Engineer: The target is the ribosomal processing cysteine protease Prp from Bacillota.

Target sequence: MIKATIYHNSRKQLCGYCISGHAGFAQKGEDIVCAAVSILAINTVNAIEQLTTTHFHCNANEQKGGYLKIILSDAEKGINHDTELLLKAMVMGLEDLSKEYKKYIRLNYEEV

Starting minibinder: SIFRDPLIEEVKKAAKDMKREKKKEEDDDDDDDDDDGEDPPEKIIRIIAIALSASGNEDALEIFMEALND

Computed backbone of the complex, before any changes:
């Protein structure tokens, strides 16, 4: 089971995410979903780093099926528009996967 | 960028996984399901390609598309 948690602040702006189980034990049909989730998560943090000035904290561990957590710094002061757009694009992809592959991925939202 | 090399590795791995799934579908000639949508590998391929394109990650997108055609 791939778990995806999307974080938002008190202003309802997206401010981070936590993905787990995206690189672990893949069964037939699950491996392509894991690949998509892994790319969506890693592509997004790469884009934030290269294309924006937003700072973030990253916690990553490849053990036990993978773990990647990204929390934007100073989210309470407001999130840069470009960074929020990159996060929204990732969430659109995750929502599409969650709707189609309900057996393989759980998507949650959490205020931080 | 400390995330670029991991992204490229995932993209190459994903392309191999997609090709393997497409080959399994081609070998199954008795699939009578009325599939009105895209096949699972092609839908996931499109989701990945859109994400890489939307973020302006042209290098990763090119590597993904080349590996799919290899």
């Amino acid at each position: 089971m791939i778990k995806a948690t999307i974080y938002h602040n008190s202003r309802k702006q997206l401010c981070g995410y936590c993905i787990s189980g995206h690189a672990g034990f893949a069964q037939k049909g699950e491996d392509i979903v894991c690949a998509a989730v892994s790319i969506l998560a890693i592509n997004t943090v790469n884009a934030i780093e290269q294309l924006t000035t937003t700072h973030f904290h990253c916690n990553a561990n490849e053990q036990k099926g993978g773990y990647l957590k990204i929390i934007l710094s100073d989210a309470e002061k407001g999130i840069n528009h470009d960074t929020e757009l990159l996060l929204k694009a990732m969430v659109m992809g995750l929502e599409d996967l969650s709707k189609e592959y309900k057996k393989y991925i759980r998507l949650n939202y959490e205020e931080v | 960028s400390i995330f670029r090399d991991p992204l490229i590795e995932e993209v190459k791995k994903a392309a191999k996984d997609m090709k393997r799934e497409k080959k399994k579908e081609e070998d199954d000639d008795d699939d009578d399901d009325d599939d009105d949508g895209e096949d699972p590998p092609e839908k996931i391929i499109r989701i990945i390609a859109i994400a890489l394109s939307a973020s302006g990650n042209e290098d990763a997108l090119e590597i993904f598309m080349e590996a799919l055609n290899d």

Analyst: All structures and binding effects here are inferred by computation, not observed.

Engineer: The first mutant carries D17->L and A51->N. The binder's D17 grazes target D31, I32 and A35, and A51 makes a backbone hydrogen bond to target N43. What happens?

Analyst: Predicted binding is stronger, so this becomes the parent, the base for further substitutions. L17 packs against target D31 and I32, while N51 keeps the bond and reaches L40. Removing a negative charge beside D31 may help, as may the added packing, but neither substitution is isolated.

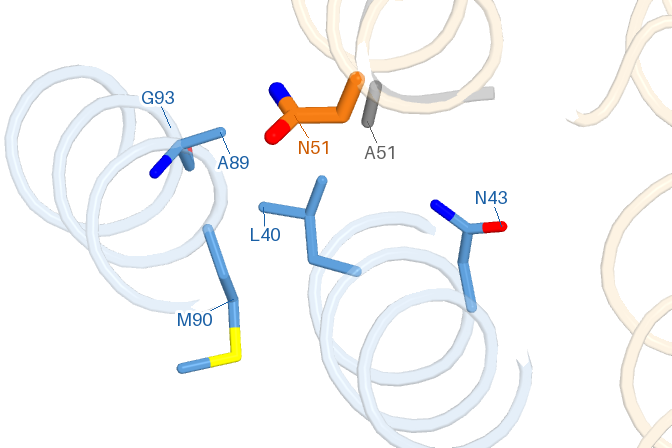
A51->N beside target L40 and N43, with the old side chain gray, the new one orange and target residues blue. Here and below, any dashes link polar atoms that lie close in one sampled model; the text counts only contacts that most of the models share.

Engineer: What about L7->M, E38->D and K43->R? L7 rests on target I39, I42 and N43, E38 has no steady partner, and K43 salt-bridges to target E100.

Analyst: The mutant is predicted to bind more weakly. M7 and R43 keep those contacts, but binder F3 loses target N46, E49 and F56. The longer methionine may displace its neighbor.

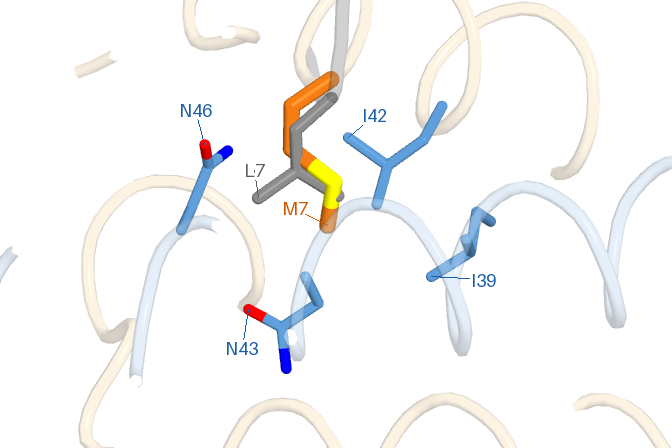
L7->M with target I39, I42 and N43.

Engineer: And L7->Q, I48->F and L52->N? I48 sits against target A36 and I39, and L52 against N43.

Analyst: Predicted binding is far weaker, with no reliable pose to inspect. Two leucines turn polar and an isoleucine grows bulkier, so any of them could spoil the hydrophobic fit.

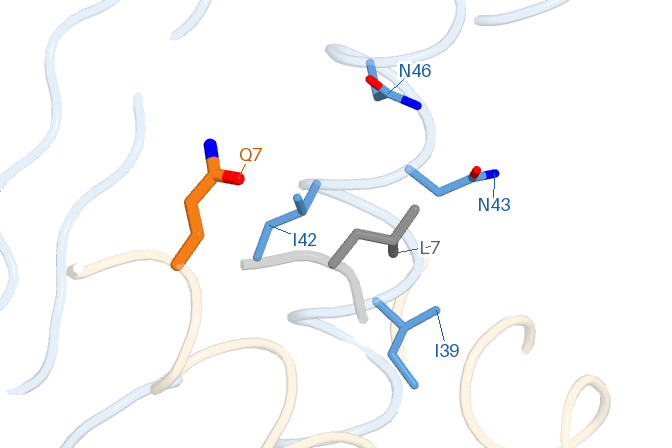
L7->Q laid onto the parent's pose, near target I39, I42 and N43.

Engineer: Next are E10->H, E21->D and K43->Y. E10 touches target S38, E21 touches I32, and K43 pairs with E100.

Analyst: Predicted binding is about the same, so the parent stays. H10 adds target I42, while D21 only brushes K28 and I32. Y43 trades the salt bridge for packing on E100 and Y101 and a hydrogen bond to D96's backbone. Gains and losses may cancel.

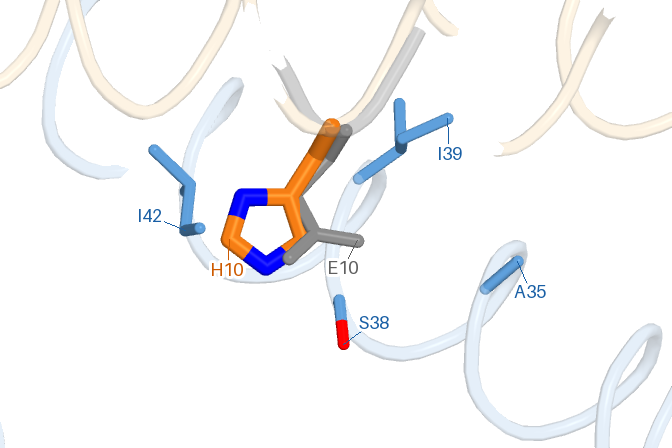
E10->H with target S38 and I42.

Engineer: How about E21->F, I44->V and S55->T? E21 meets target I32, I44 contacts I32 and Y101, and S55 hydrogen-bonds to N43.

Analyst: This gives stronger predicted binding and becomes the new parent. F21 lies against target K28, and V44 against L97 and Y101. T55 keeps its bond and adds A47 and L86, plausibly through its extra methyl group. The credit cannot be divided.

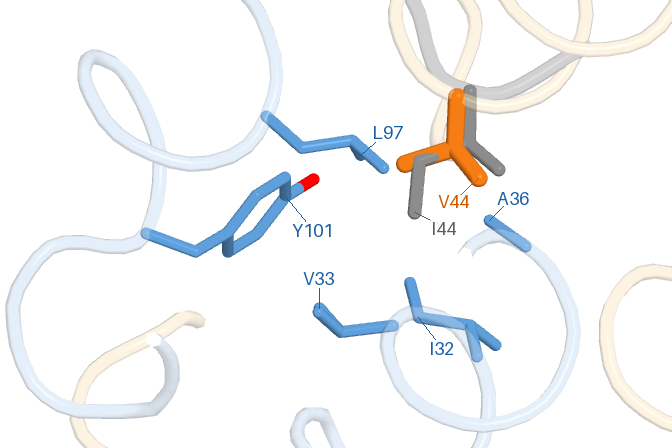
I44->V with target I32, L97 and Y101.

Engineer: What of A14->V, R20->K and D34->N? A14 skims target A35 and I39, R20 salt-bridges to D31, and binder D34 has no lasting contact.

Analyst: Binding weakens in the prediction. V14 packs on target A35 and I39, but K20 loses the bridge and F21 leaves K28. Valine may crowd the helix away, or the bridge may matter.

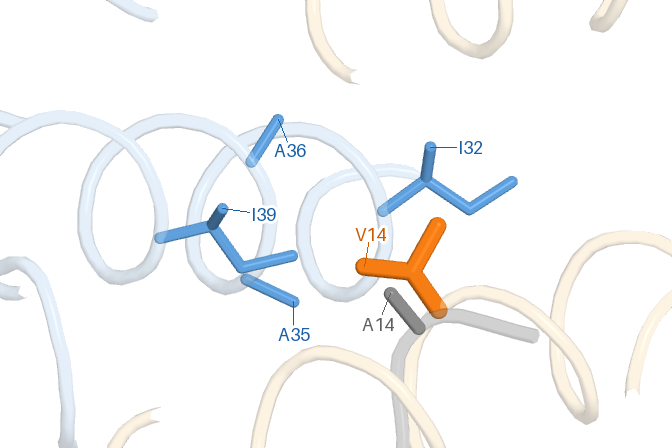
A14->V with target A35 and I39.

Engineer: Consider F3->W and T55->V. F3 nestles among target V45, N46, E49, F56 and C58, while T55 bonds to N43 and touches A47 and L86.

Analyst: Predicted binding hardly moves. W3 exchanges target E49 and F56 for I42 and L68. V55 keeps its packing without the hydrogen bond, suggesting that shape matters more there than the hydroxyl.

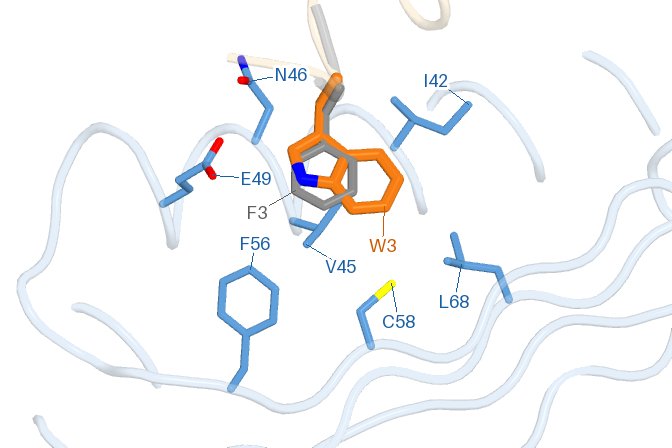
F3->W with target I42, V45, F56 and L68.

Engineer: What if F3->W comes with R4->Q? R4 only grazes target N46.

Analyst: The mutant matches the parent in predicted binding. W3 hydrogen-bonds to target E49 and Q4 to N46. Such bonds may merely replace ones made with water.

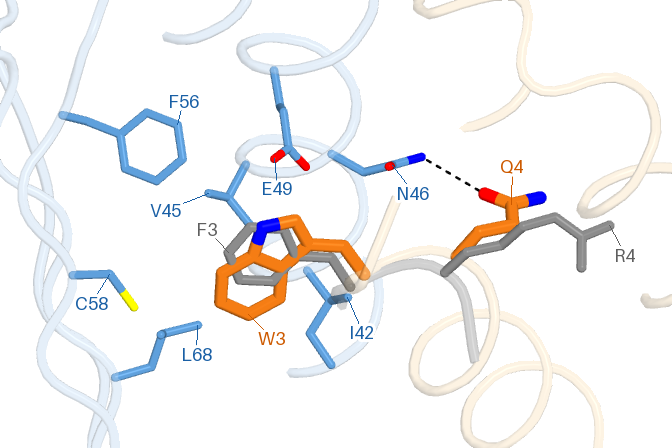
F3->W and R4->Q with target N46 and E49.

Engineer: And F3->W with K24->E and P40->L? Neither K24 nor P40 steadily touches the target.

Analyst: Predicted binding is essentially unchanged. W3 packs as before, E24 stays free, and binder L40 reaches target G29, I32 and Y101 without evident benefit.

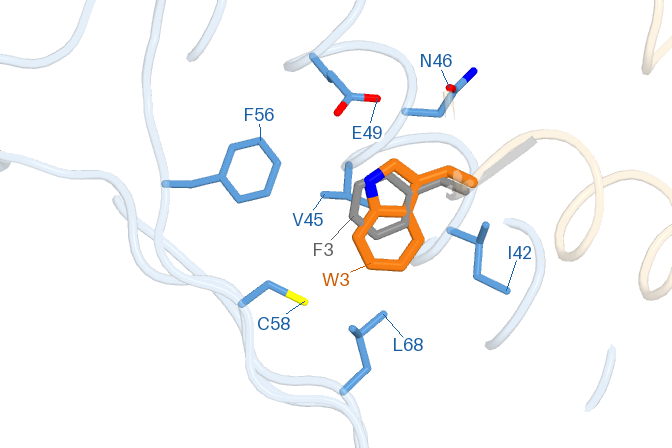
F3->W with target V45, C58 and L68.

Engineer: Suppose it is just F3->W and P40->L, leaving K24 alone?

Analyst: Again, predicted binding holds level. Both new side chains pack the same way, while R20 loses its bridge to target D31. So K24->E is unlikely to be masking a gain.

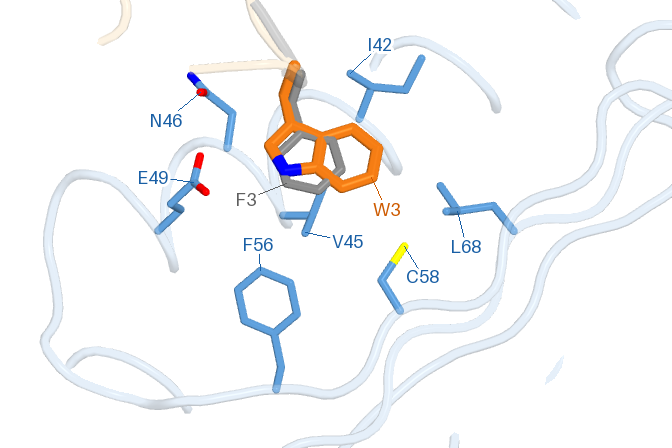
F3->W with target I42, N46 and C58.

Engineer: What about R20->L, D33->E and K43->Q? R20 and K43 bridge to target D31 and E100, and D33 has no regular partner.

Analyst: No real change in binding is predicted. L20 and E33 lack steady contacts, and Q43 simply rests on target E100. Both bridges seem dispensable, which shifts suspicion for the earlier decline toward A14->V.

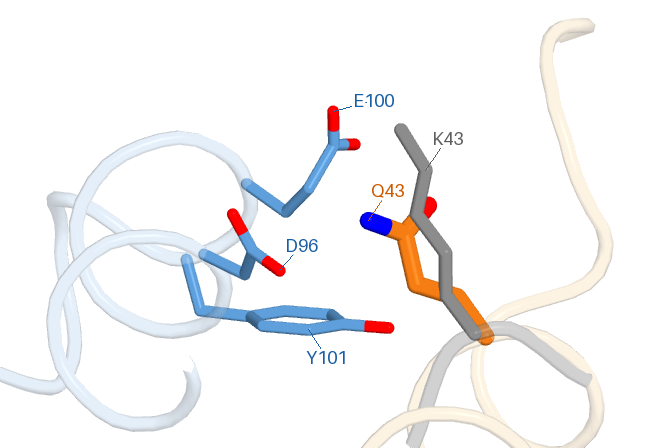
K43->Q with target D96, E100 and Y101.

Engineer: Then D34->L and I47->V? D34 is away from the interface, while I47 contacts target L40, G93, D96 and L97.

Analyst: Predicted binding stays comparable. L34 finds no partner, and V47 gives up only target D96, so a smaller branched side chain apparently covers this patch adequately.

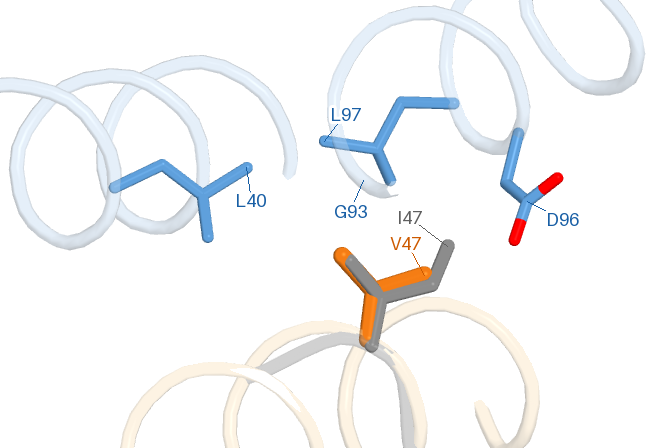
I47->V with target L40, G93, D96 and L97.

Engineer: How do L17->Q and D34->V fare? In the parent, L17 leans on target D31.

Analyst: They leave predicted binding much as it is. Q17 also packs on target D31, and V34 remains free. Position 17 seems not to require a hydrophobic residue, and both leucine and glutamine avoid the original like charge.

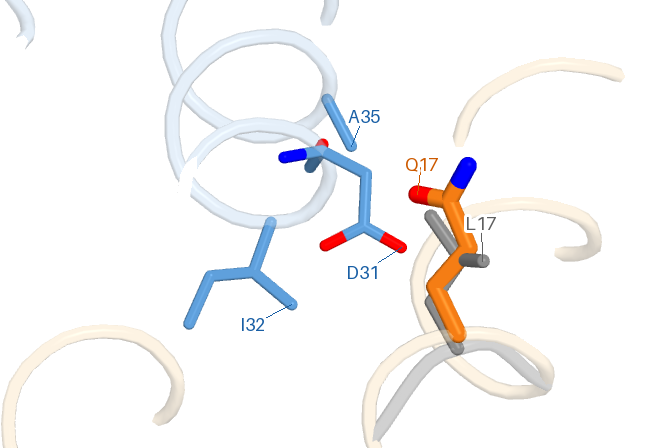
L17->Q with target D31, I32 and A35.

Engineer: Take F3->L, K24->N and L52->Y. F3 fills the patch around target V45 and F56, K24 is free, and L52 touches N43.

Analyst: Far weaker binding is predicted. L3 packs on target I42 and V45 and bonds to N46 through the backbone, but loses E49, F56 and C58. Y52 adds I39, and N24 stays free. Leucine may underfill the patch, or tyrosine may crowd the interface.

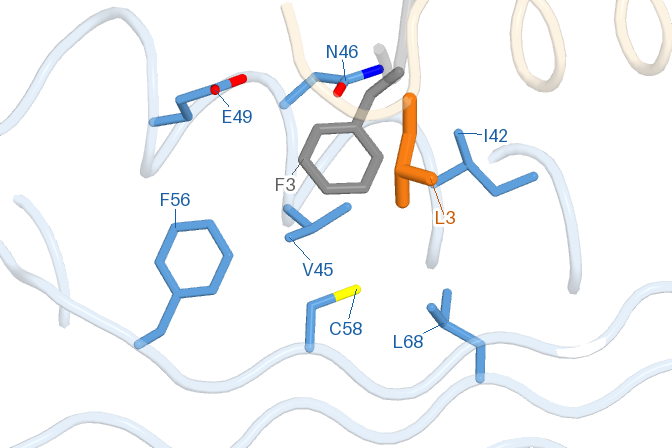
F3->L with target V45, F56 and C58.

Engineer: And L7->M, V11->I and D34->R? L7 and V11 share target I39, while D34 has no partner.

Analyst: Predicted binding comes out weaker. M7 and I11 retain their contacts and R34 makes none, but F3 loses its packing on target N46 and E49. This echoes the earlier L7->M mutant, implicating methionine without isolating it.

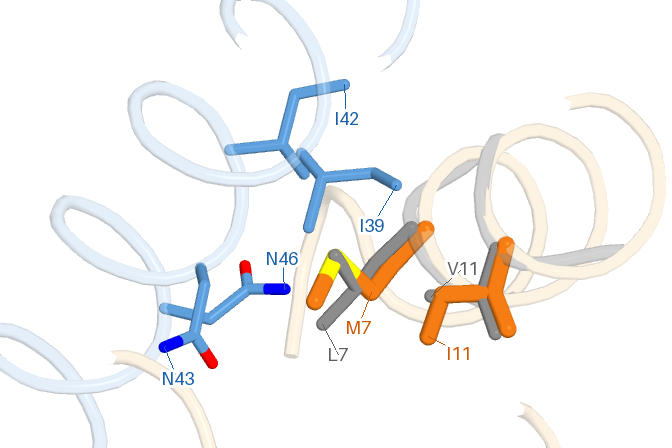
L7->M and V11->I with target I39, I42 and N43.

Engineer: What about D34->A in the free loop, plus K43->T at the bridge to target E100?

Analyst: Predicted binding is on a par with the parent's. A34 stays clear, and T43 touches target E100 without a charge pair, further evidence that this bridge is optional.

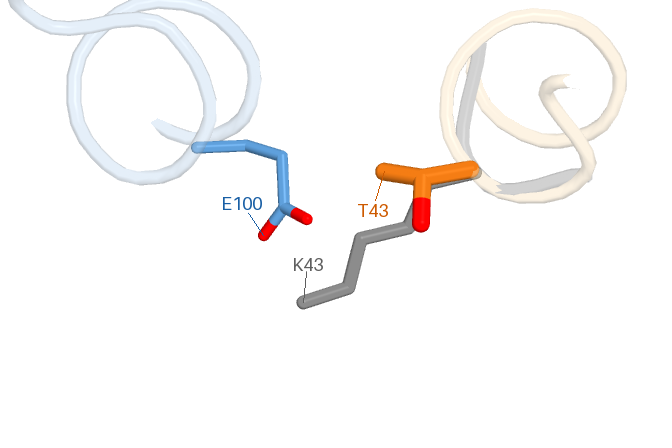
K43->T with target E100.

Engineer: Now L7->Y and F21->Y. L7 lies on target I39, I42 and N43, and F21 on K28.

Analyst: Predicted binding becomes much weaker, although Y7 hydrogen-bonds to target N43 and Y21 to G29 and D31. Y7 loses I39, and F3 slips off N46, E49 and F56. The ring at position 7 is probably too bulky.

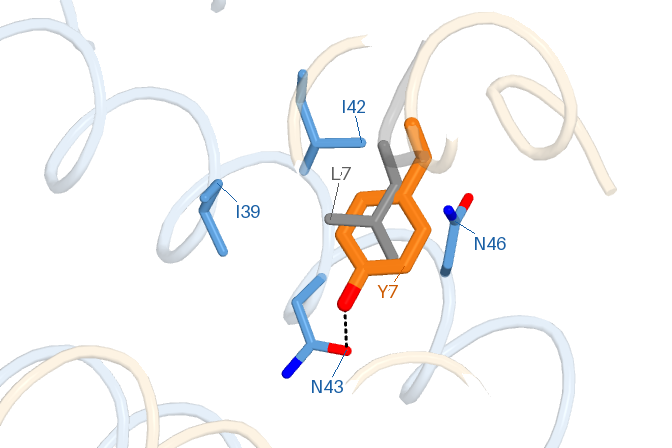
L7->Y with target I39, I42 and N43.

Engineer: How about D34->E, I48->M and N51->Q? D34 is free, I48 meets target A36 and I39, and N51 touches L40 and bonds to N43.

Analyst: The prediction is for much weaker binding. E34 stays free, M48 adds target I32, and Q51 adds a bond to T44, but L7 loses I39 and F21 loses K28. The longer side chains may wedge the surfaces apart.

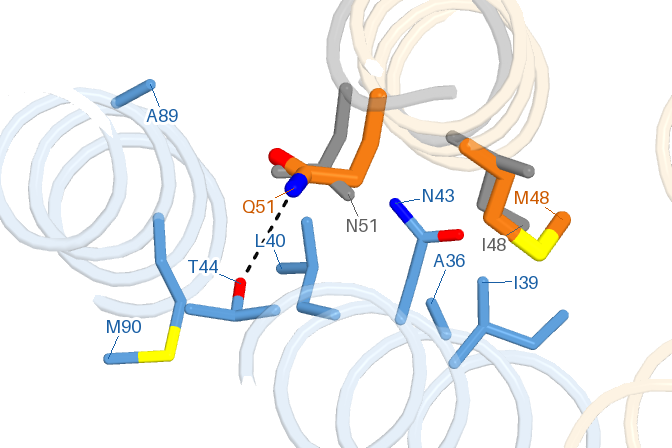
N51->Q and I48->M with target A36, I39, N43 and T44.

Engineer: And F21->E, K43->R and N51->W? These residues face target K28, E100, and L40 with N43, respectively.

Analyst: This mutant has weaker predicted binding. E21 moves to target I32, and R43 keeps the bridge. W51 bonds to L40's backbone and T44 and reaches L86, A89 and M90, but binder I47 loses G93 and D96. Tryptophan may displace that helix, though losing F21 could also contribute.

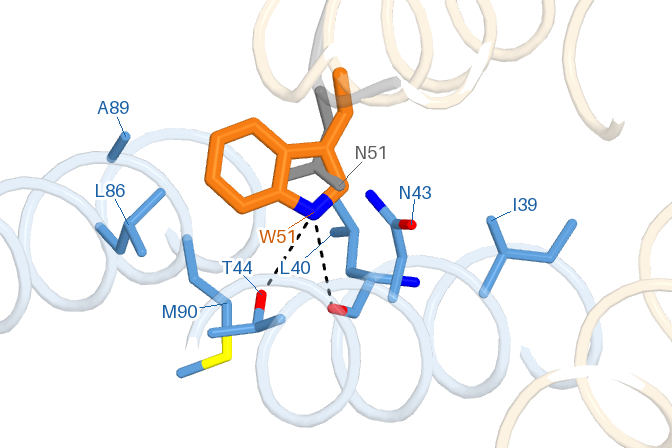
N51->W with target L40, T44, L86 and M90.

Engineer: Which design comes out best overall?

Analyst: The parent carrying D17->L, E21->F, I44->V, A51->N and S55->T, with a confidently modelled interface and stronger predicted binding than the start.

Final sequence: SIFRDPLIEEVKKAAKLMKRFKKKEEDDDDDDDDDDGEDPPEKVIRIIAINLSATGNEDALEIFMEALND

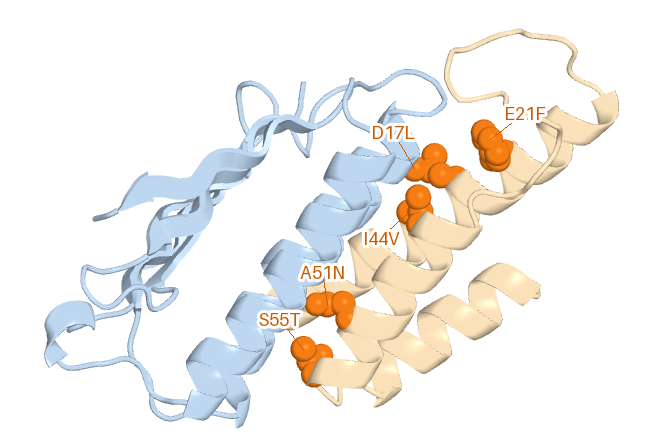
The whole final complex, with the target pale blue, the binder pale orange and side chains that differ from the start as orange spheres.

Engineer: What does this target want from a binder?

Analyst: The predictions favor a close fit around target I39 and N43, though grouped substitutions leave individual roles uncertain. That means an aromatic residue at binder position 3, leucine at 7 and 52, isoleucine at 48, and small side chains at 11 and 14. Asparagine at 51 and threonine or valine at 55 suit the surface around target N43, while branched hydrophobic residues at 44 and 47 cover L97. An uncharged residue at 17 and phenylalanine at 21 suit the edge by target D31 and K28.

The salt bridges from binder positions 20 and 43 look optional, and loop position 34 is permissive. The predictions disfavor mutants with longer or bulkier residues at 7, 48, 51 or 52, even when they add contacts.